Redesigning a nanobody against a bacterial monooxygenase

The target was a bacterial antibiotic biosynthesis monooxygenase, possibly a single domain of the full protein. The site combined a helical stretch, a neighboring strand and the loop between them.

Target sequence: MHSSQTGTQPVTVVITCTIQPDKLELARRELRAVIRQVMALEPACLGIRVHEDARAPNRWLIVEQWASEAAFTGPHMQQPHMQAFMQTAQTFLDGQADFGFWHETLAT

Starting nanobody: EVQLVESGGGVVQPGRSLRLSCAASGFKLIFAFSHWVRQAPGKGLEWIGYIWAFGYTKYNPSLKSLVTISRDDSTNTLYLQMNSLRAEDTAIYYCAKSEHLDSTDDYLEYIDYWGKGTLVTVSS

The predicted pose of the binder on its target:
């Protein structure tokens, strides 16, 4: 089975960020809460994996699978739960997050 | 209603720095891709960069060492800092907004709203 009109290509979104050390428990709680809402309400999200750096637990790597890049950058970011999360994240992030967009070529 | 109003343009001597501002209303900068774009006389539009969610920035590789995009969320104001200006930086500078992007390099295609621009002239 192939894509219809132009082909919607799934994307892996890789996000890295640093959490203010004294805000790590708040950040963990807030991230878990928003992920529950994403998984319940946004069928374009195919999965989310959260990682803390083994040597610096306030350094996070988040790997997300989405139906398309447009679904992530558009509707996802406009959801009320995401906008509430983005406002709260201003209080616990240290600096800016980085985003990467990747195409999976092999999975086992 | 979405509005974007640029300011801070004018005549500046080569080698100097300049910071442009863009006052945004009708939306919050933190929820959008907020872009700077310029157009030199007789040339096409040149995308400079954007700032997005969580402070993420992306720049045109040819300009990245010369510019910094930032945002003040409390005043909903977008900034473009330009350093070591040269005559070739003479252009109309626009701030712009898009709701989403994809992985193509044609960011201009996604822009929904444009400011009216501010002229920067780099001249002795």
């Amino acid at each position: 089975m192939h894509s219809s009109q132009t082909g919607t290509q799934p994307v892996t979104v890789v996000i890295t960020c640093t959490i203010q050390p004294d805000k790590l428990e708040l950040a963990r709680r807030e991230l878990r809460a928003v992920i529950r809402q994403v998984m319940a309400l946004e069928p374009a999200c195919l999965g989310i994996r959260v990682h803390e750096d083994a040597r610096a637990p306030n350094r996070w790597l988040i790997v997300e699978q989405w139906a398309s890049e447009a679904a992530f950058t558009g509707p996802h970011m406009q959801q009320p739960h995401m906008q509430a999360f983005m406002q709260t994240a201003q209080t616990f992030l240290d600096g800016q997050a980085d985003f990467g967009f990747w195409h999976e070529t092999l999975a086992t | 209603e979405v509005q974007l109003v640029e300011s801070g343009g004018g005549v500046v001597q080569p080698g100097r720095s300049l910071r442009l501002s863009c006052a945004a209303s009708g939306f919050k900068l933190i929820f959008a891709f907020s872009h700077w774009v310029r157009q030199a006389p007789g040339k096409g539009l040149e995308w400079i960069g954007y700032i997005w969610a969580f402070g993420y920035t992306k720049y045109n590789p040819s300009l990245k060492s010369l510019v910094t995009i930032s945002r003040d969320d409390s005043t909903n104001t977008l900034y473009l800092q330009m350093n070591s200006l040269r005559a070739e930086d003479t252009a109309i500078y626009y701030c712009a907004k898009s709701e989403h992007l994809d992985s193509t390099d044609d960011y201009l295609e996604y822009i929904d709203y444009w400011g009216k621009g501010t002229l920067v002239t780099v001249s002795s």

All structures and binding effects were computed, with none measured experimentally. Numbering is sequential along each chain and follows no antibody scheme.

At the start, the binder's CDR2 placed Trp52 and Phe54 among the target's largely nonpolar side chains. CDR1 lay against the target's helices around Gln83 and Met86, while CDR3 made backbone hydrogen bonds to target Glu69 and Thr73.

The first variant, F31S, L101V and D102G, left predicted binding about the same. In CDR1, Phe31 had rested on target Gln83, Met86 and Gln87; serine instead touched Met77 and kept a hydrogen bond to Gln78. CDR3 lost its bonds to target Thr73 and Glu69, while framework Asp73 gained one to target Gln90. These changes may have offset each other, and the starting design stayed.

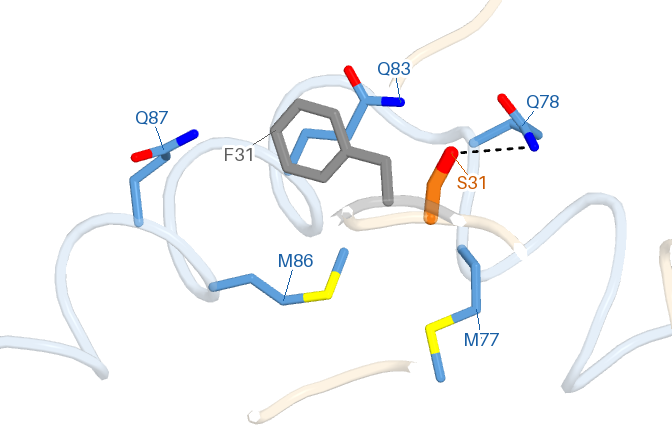
F31S near target Met77, Gln78 and Met86, with the old side chain gray, the new one orange and target residues blue. Here and below, any dashes link polar atoms that lie close in one sampled model; the description keeps to bonds found in a majority of the models.

Combining I30S, A53Y and S103H gave a poorer predicted binder. Ser30 only grazed the target, Tyr53 reached beyond target Met77 to Met86, and His103 added contacts with target Glu69 and Phe101. However, binder Phe31 lost its bond to Gln78 and Phe54 lost its packing against Phe85, suggesting that the bulky tyrosine displaced its neighbors.

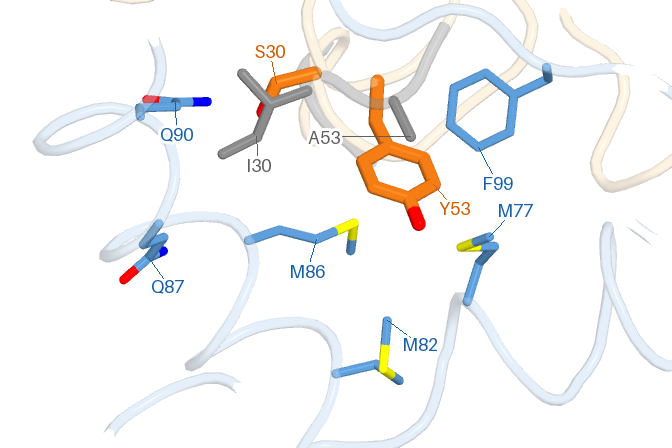
A53Y and I30S beside target Met77, Met86 and Gln90.

With F31H, G55F and S103K, the nanobody was far less likely to bind, by the model. The swaps made position 31 more polar, replaced a flexible CDR2 glycine near target Gln96, and put lysine where serine had bonded to target Glu69. No reliable complex emerged, so the cause remained unclear.

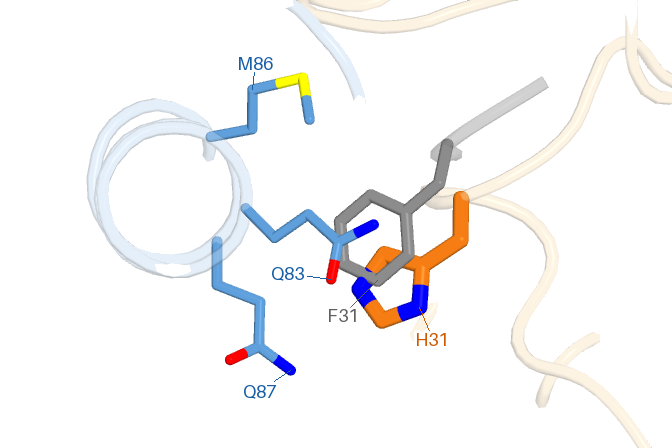
F31H with target Gln83, Met86 and Gln87.

A53G, Y56R, L101F and D102S together were predicted to weaken binding greatly. In CDR2, Ala53 had touched target Met77 and Tyr56 had lain against target Asp98 and Phe99; in CDR3, Leu101 had bonded to target Thr73. The variant could not be placed with confidence, leaving no new contacts to compare.

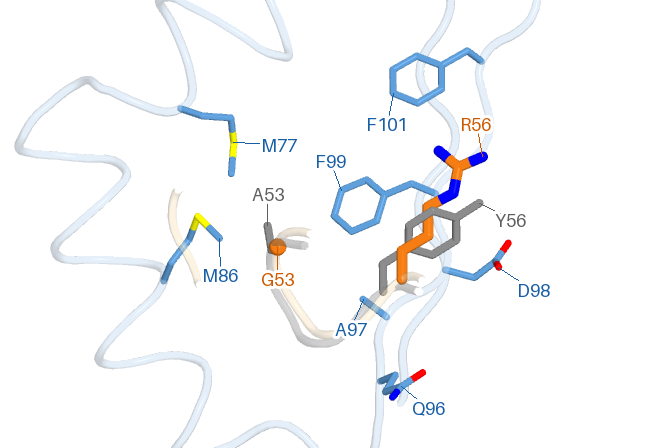
Y56R and A53G near target Met77, Asp98 and Phe99.

The variant carrying F31L, T57S and D102R was a much poorer predicted binder. It removed the CDR1 ring that had met the target's helices, while Thr57 and Asp102 had only brushed target Gln96 and Glu69. Arginine might seem a natural partner for that glutamate, but there was no dependable structure in which to check.

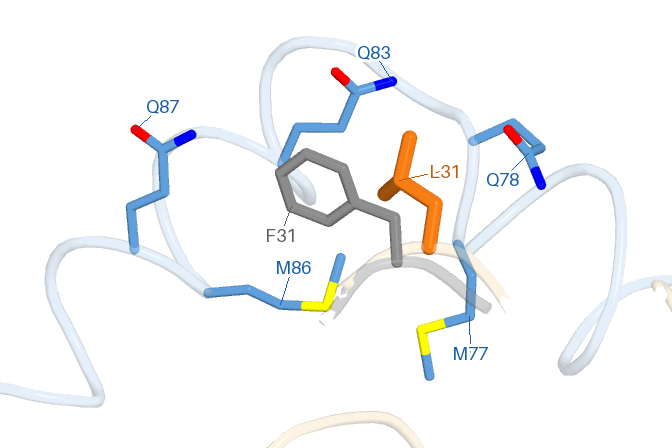
F31L beside target Gln83, Met86 and Gln87.

Y56S alone was predicted to strengthen binding, and it became the best design so far. The smaller CDR2 side chain gave up target Asp98 but kept Phe99. Binder Ala53 now reached Phe99 too, and Ser103 added a hydrogen bond to target Glu69, although binder Asp102 drew close to that like charge. Removing the ring may have let the loop settle better against the strand.

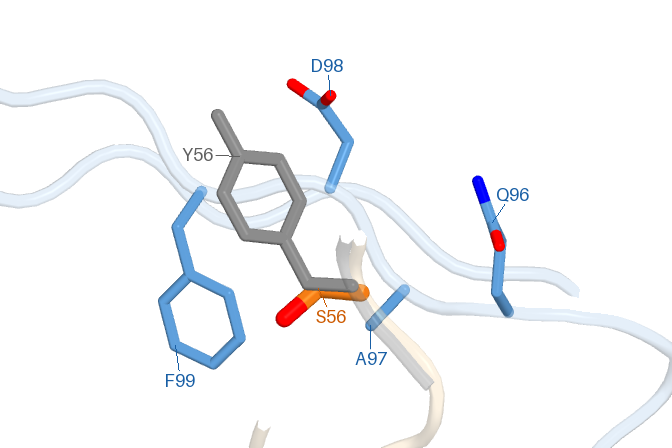
Y56S with target Ala97, Asp98 and Phe99.

On that background, F54P made binding far less likely, by the model. Phe54 had nestled among target Phe85, Met86, Ala89, Leu93, Ala97 and Phe99, its backbone hydrogen-bonded to that of Ala97. Proline lacks both the aromatic ring and an amide hydrogen, and it restricts the loop's shape. Any of these could explain why no convincing pose remained.

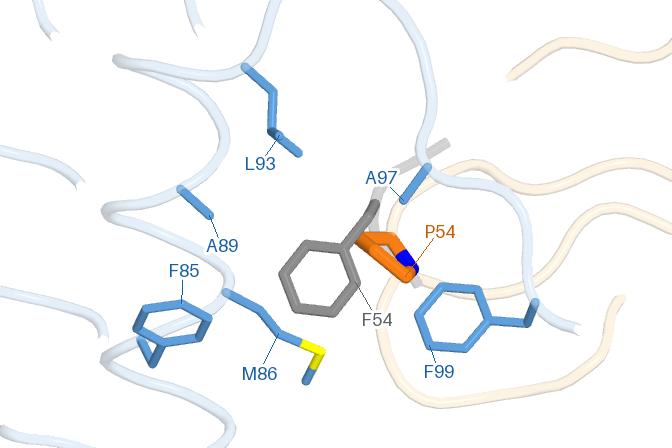
F54P among target Phe85, Met86, Leu93 and Phe99.

T104L made no appreciable difference to predicted binding and was not kept. This CDR3 threonine had leaned on target Thr6, whereas leucine merely skimmed target His103. The position appeared peripheral, offering little for a greasier side chain to bury.

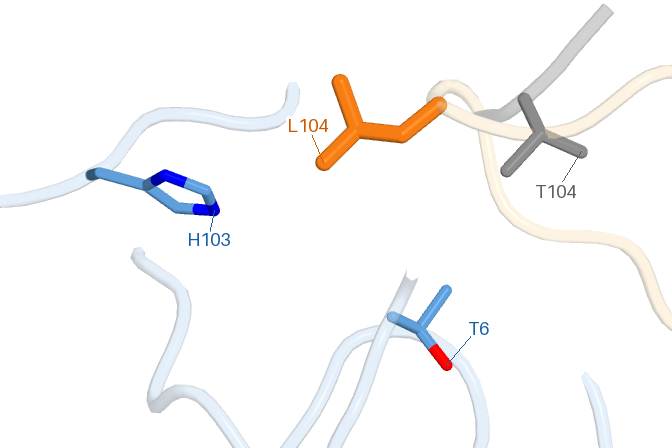
T104L near target Thr6 and His103.

Swapping in I30V, A53F, E99S and S103N produced a far poorer predicted binder. Val30 lost most of isoleucine's contact with target Gln87 and Gln90, and Phe53 met target Met77 and Met86 instead of Phe99. In CDR3, Ser99 stayed marginal, and Asn103 traded a bond with target Glu69 for one with His103. Crowding at position 53 was again plausible, though not isolated.

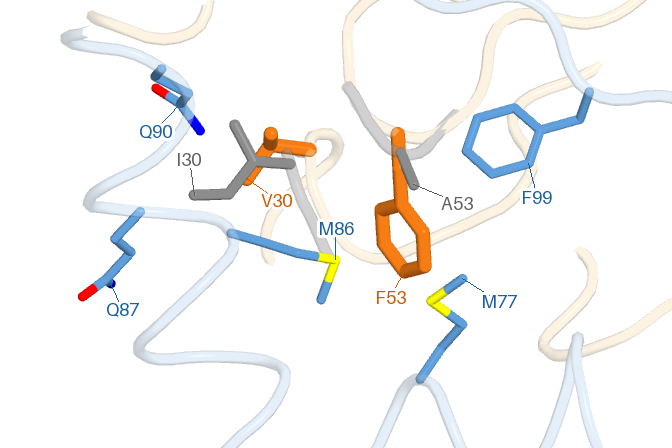
A53F and I30V with target Met77, Met86, Gln87 and Gln90.

I30M, E99D and H100Y yielded a better predicted binder and were carried forward with Y56S. The long, flexible Met30 kept target Gln87 and Gln90 and added Met86, a suitably nonpolar partner. Tyr100 extended histidine's contact with target Thr73 and Gly74 to Ala70, while Asp99 remained at the fringe. Broader packing probably helped, but no single swap could be credited.

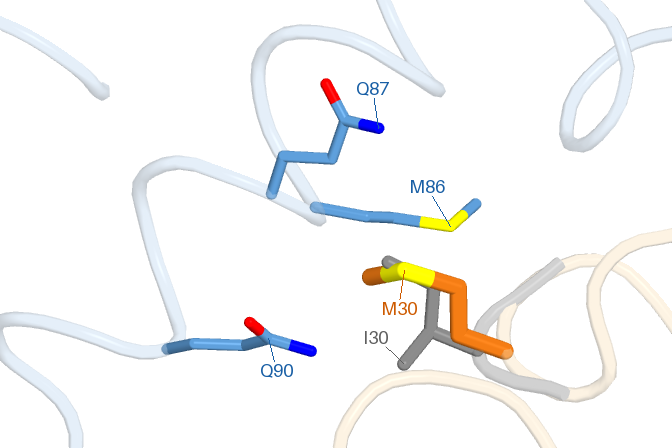
I30M beside target Met86, Gln87 and Gln90.

The set F31V, A53V, Y100L and L101V was predicted to weaken binding sharply. Val31 still touched the helices but lost the backbone bond to target Gln78, and Val53 added contact with target Met86. In CDR3, the tyrosine's packing largely vanished, along with the bond from position 101 to target Thr73. A loosened CDR3 and extra bulk at 53 may both have contributed.

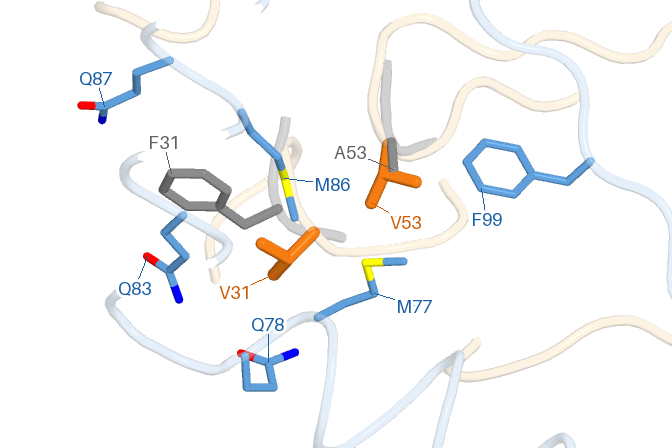
F31V and A53V near target Met77, Gln78 and Met86.

F31G by itself left the nanobody about as likely to bind, by the model, and was not adopted. Glycine gave up the ring's packing but preserved the backbone bond to target Gln78. Binder Phe54 gained target Met77 and Met82, and Ser56 bonded to the backbone of target Ala97, while binder Met30, Ala53 and Tyr100 lost some contact. The ring seemed dispensable, perhaps because CDR2 compensated.

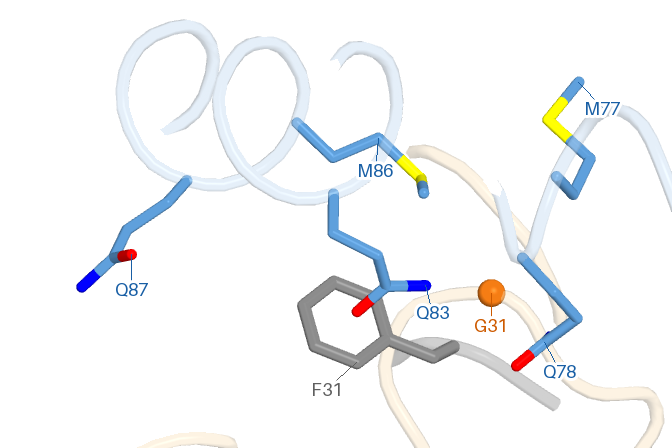
F31G with target Gln78, Gln83 and Met86.

After G55L, Y100K, D102Y and S103K, predicted binding was essentially unchanged, so the best design so far stood. Leu55 kept its backbone bond to target Gln96 and added packing there. Tyr102 removed the like charge beside target Glu69 and touched Ala70. Against that, Lys100 retained only target Gly74, and Lys103 lost serine's bonds to Glu69 despite its complementary charge. Gains and losses apparently cancelled.

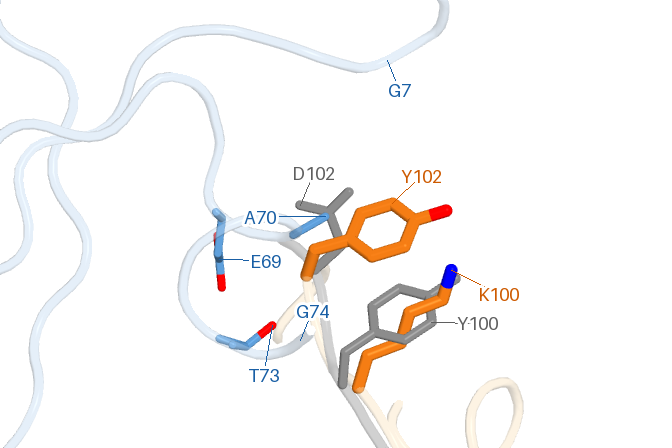
Y100K and D102Y beside target Glu69, Ala70 and Gly74.

F31G, A32I, D99S and E109A together made the nanobody more likely to bind, by the model, and this became the best design so far. Gly31 again held target Gln78 through its backbone, Phe54 reached target Met82, and Ser56 bonded to target Ala97. Met30 lost target Gln90 but gained a backbone bond to Gln83, and Ala53 lost target Phe99. Ile32 and Ser99 hardly met the target, and position 109 had no steady contact before or after. Since F31G alone was neutral, its companions presumably mattered, though their contacts did not show how.

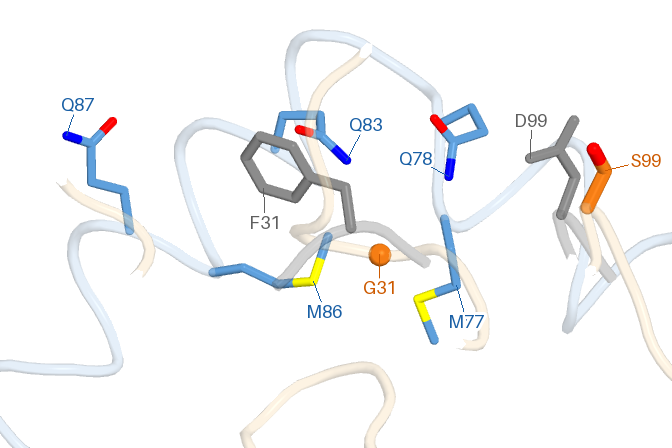
F31G and D99S with target Met77, Gln78 and Gln83.

W52L, G55Y, Y100H and L101N resulted in a much poorer predicted binder. Trp52 had spanned target Phe72, Thr73, Met77, Phe99 and Phe101, a surface that leucine probably could not cover. The other swaps altered positions touching target Gln96, Ala70 and Thr73, and without a trustworthy complex their effects could not be separated.

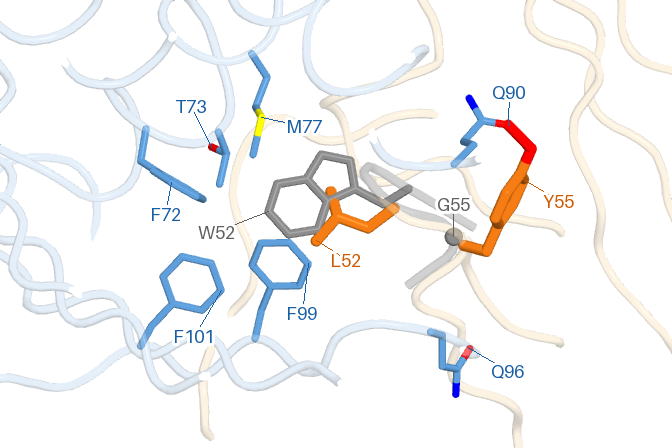
W52L and G55Y near target Phe72, Gln96, Phe99 and Phe101.

Introducing W52G, G55S, S99D and D105A was predicted to weaken binding severely. Binder Gly55 had bonded to target Gln96 through its backbone, while Ser99 and Asp105 had little or no contact. No well-defined pose was found. Loss of the tryptophan ring was the likeliest cause, although it was never tested alone.

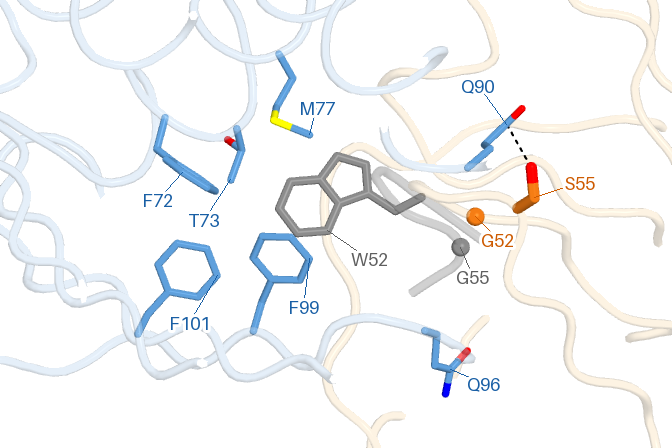
W52G and G55S beside target Phe72, Met77, Gln96 and Phe99.

The overall best design carried I30M, F31G, A32I, Y56S, E99S, H100Y and E109A relative to the start. It was a far better predicted binder, with a confidently modelled interface.

Final nanobody: EVQLVESGGGVVQPGRSLRLSCAASGFKLMGIFSHWVRQAPGKGLEWIGYIWAFGSTKYNPSLKSLVTISRDDSTNTLYLQMNSLRAEDTAIYYCAKSSYLDSTDDYLAYIDYWGKGTLVTVSS

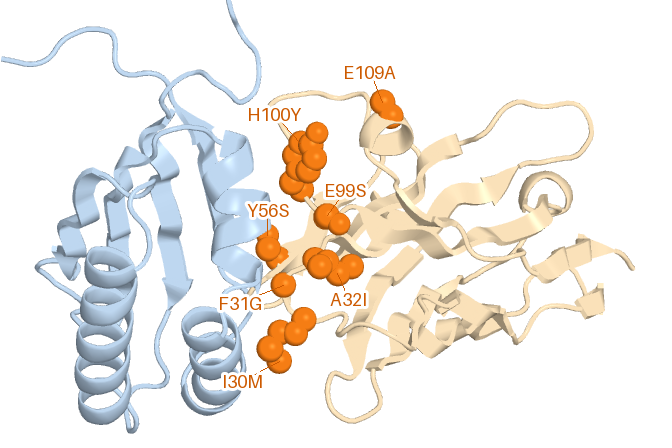
The whole final complex, with the target pale blue, the binder pale orange and side chains that differ from the start as orange spheres.

The predictions favored a binder anchored by large aromatics in CDR2: Trp52 against target Phe72, Phe99 and Phe101, and Phe54 in the nonpolar pocket between helix and strand. Around them they favored alanine at 53, a small serine at 56, and hydrogen bonds from positions 54 to 57 to target Gln96 and Ala97. In CDR1, the preferred arrangement had methionine at 30 reaching target Met86 and a backbone bond from 31 to target Gln78, with no side chain needed there. CDR3 contributed Tyr100 against target Ala70 and the Leu101 backbone at target Thr73, but tolerated some alternatives. The predictions argued against proline at 54 and, less directly because those swaps came in groups, against shrinking Trp52 or replacing Ala53, even when a bulkier residue touched more of the target.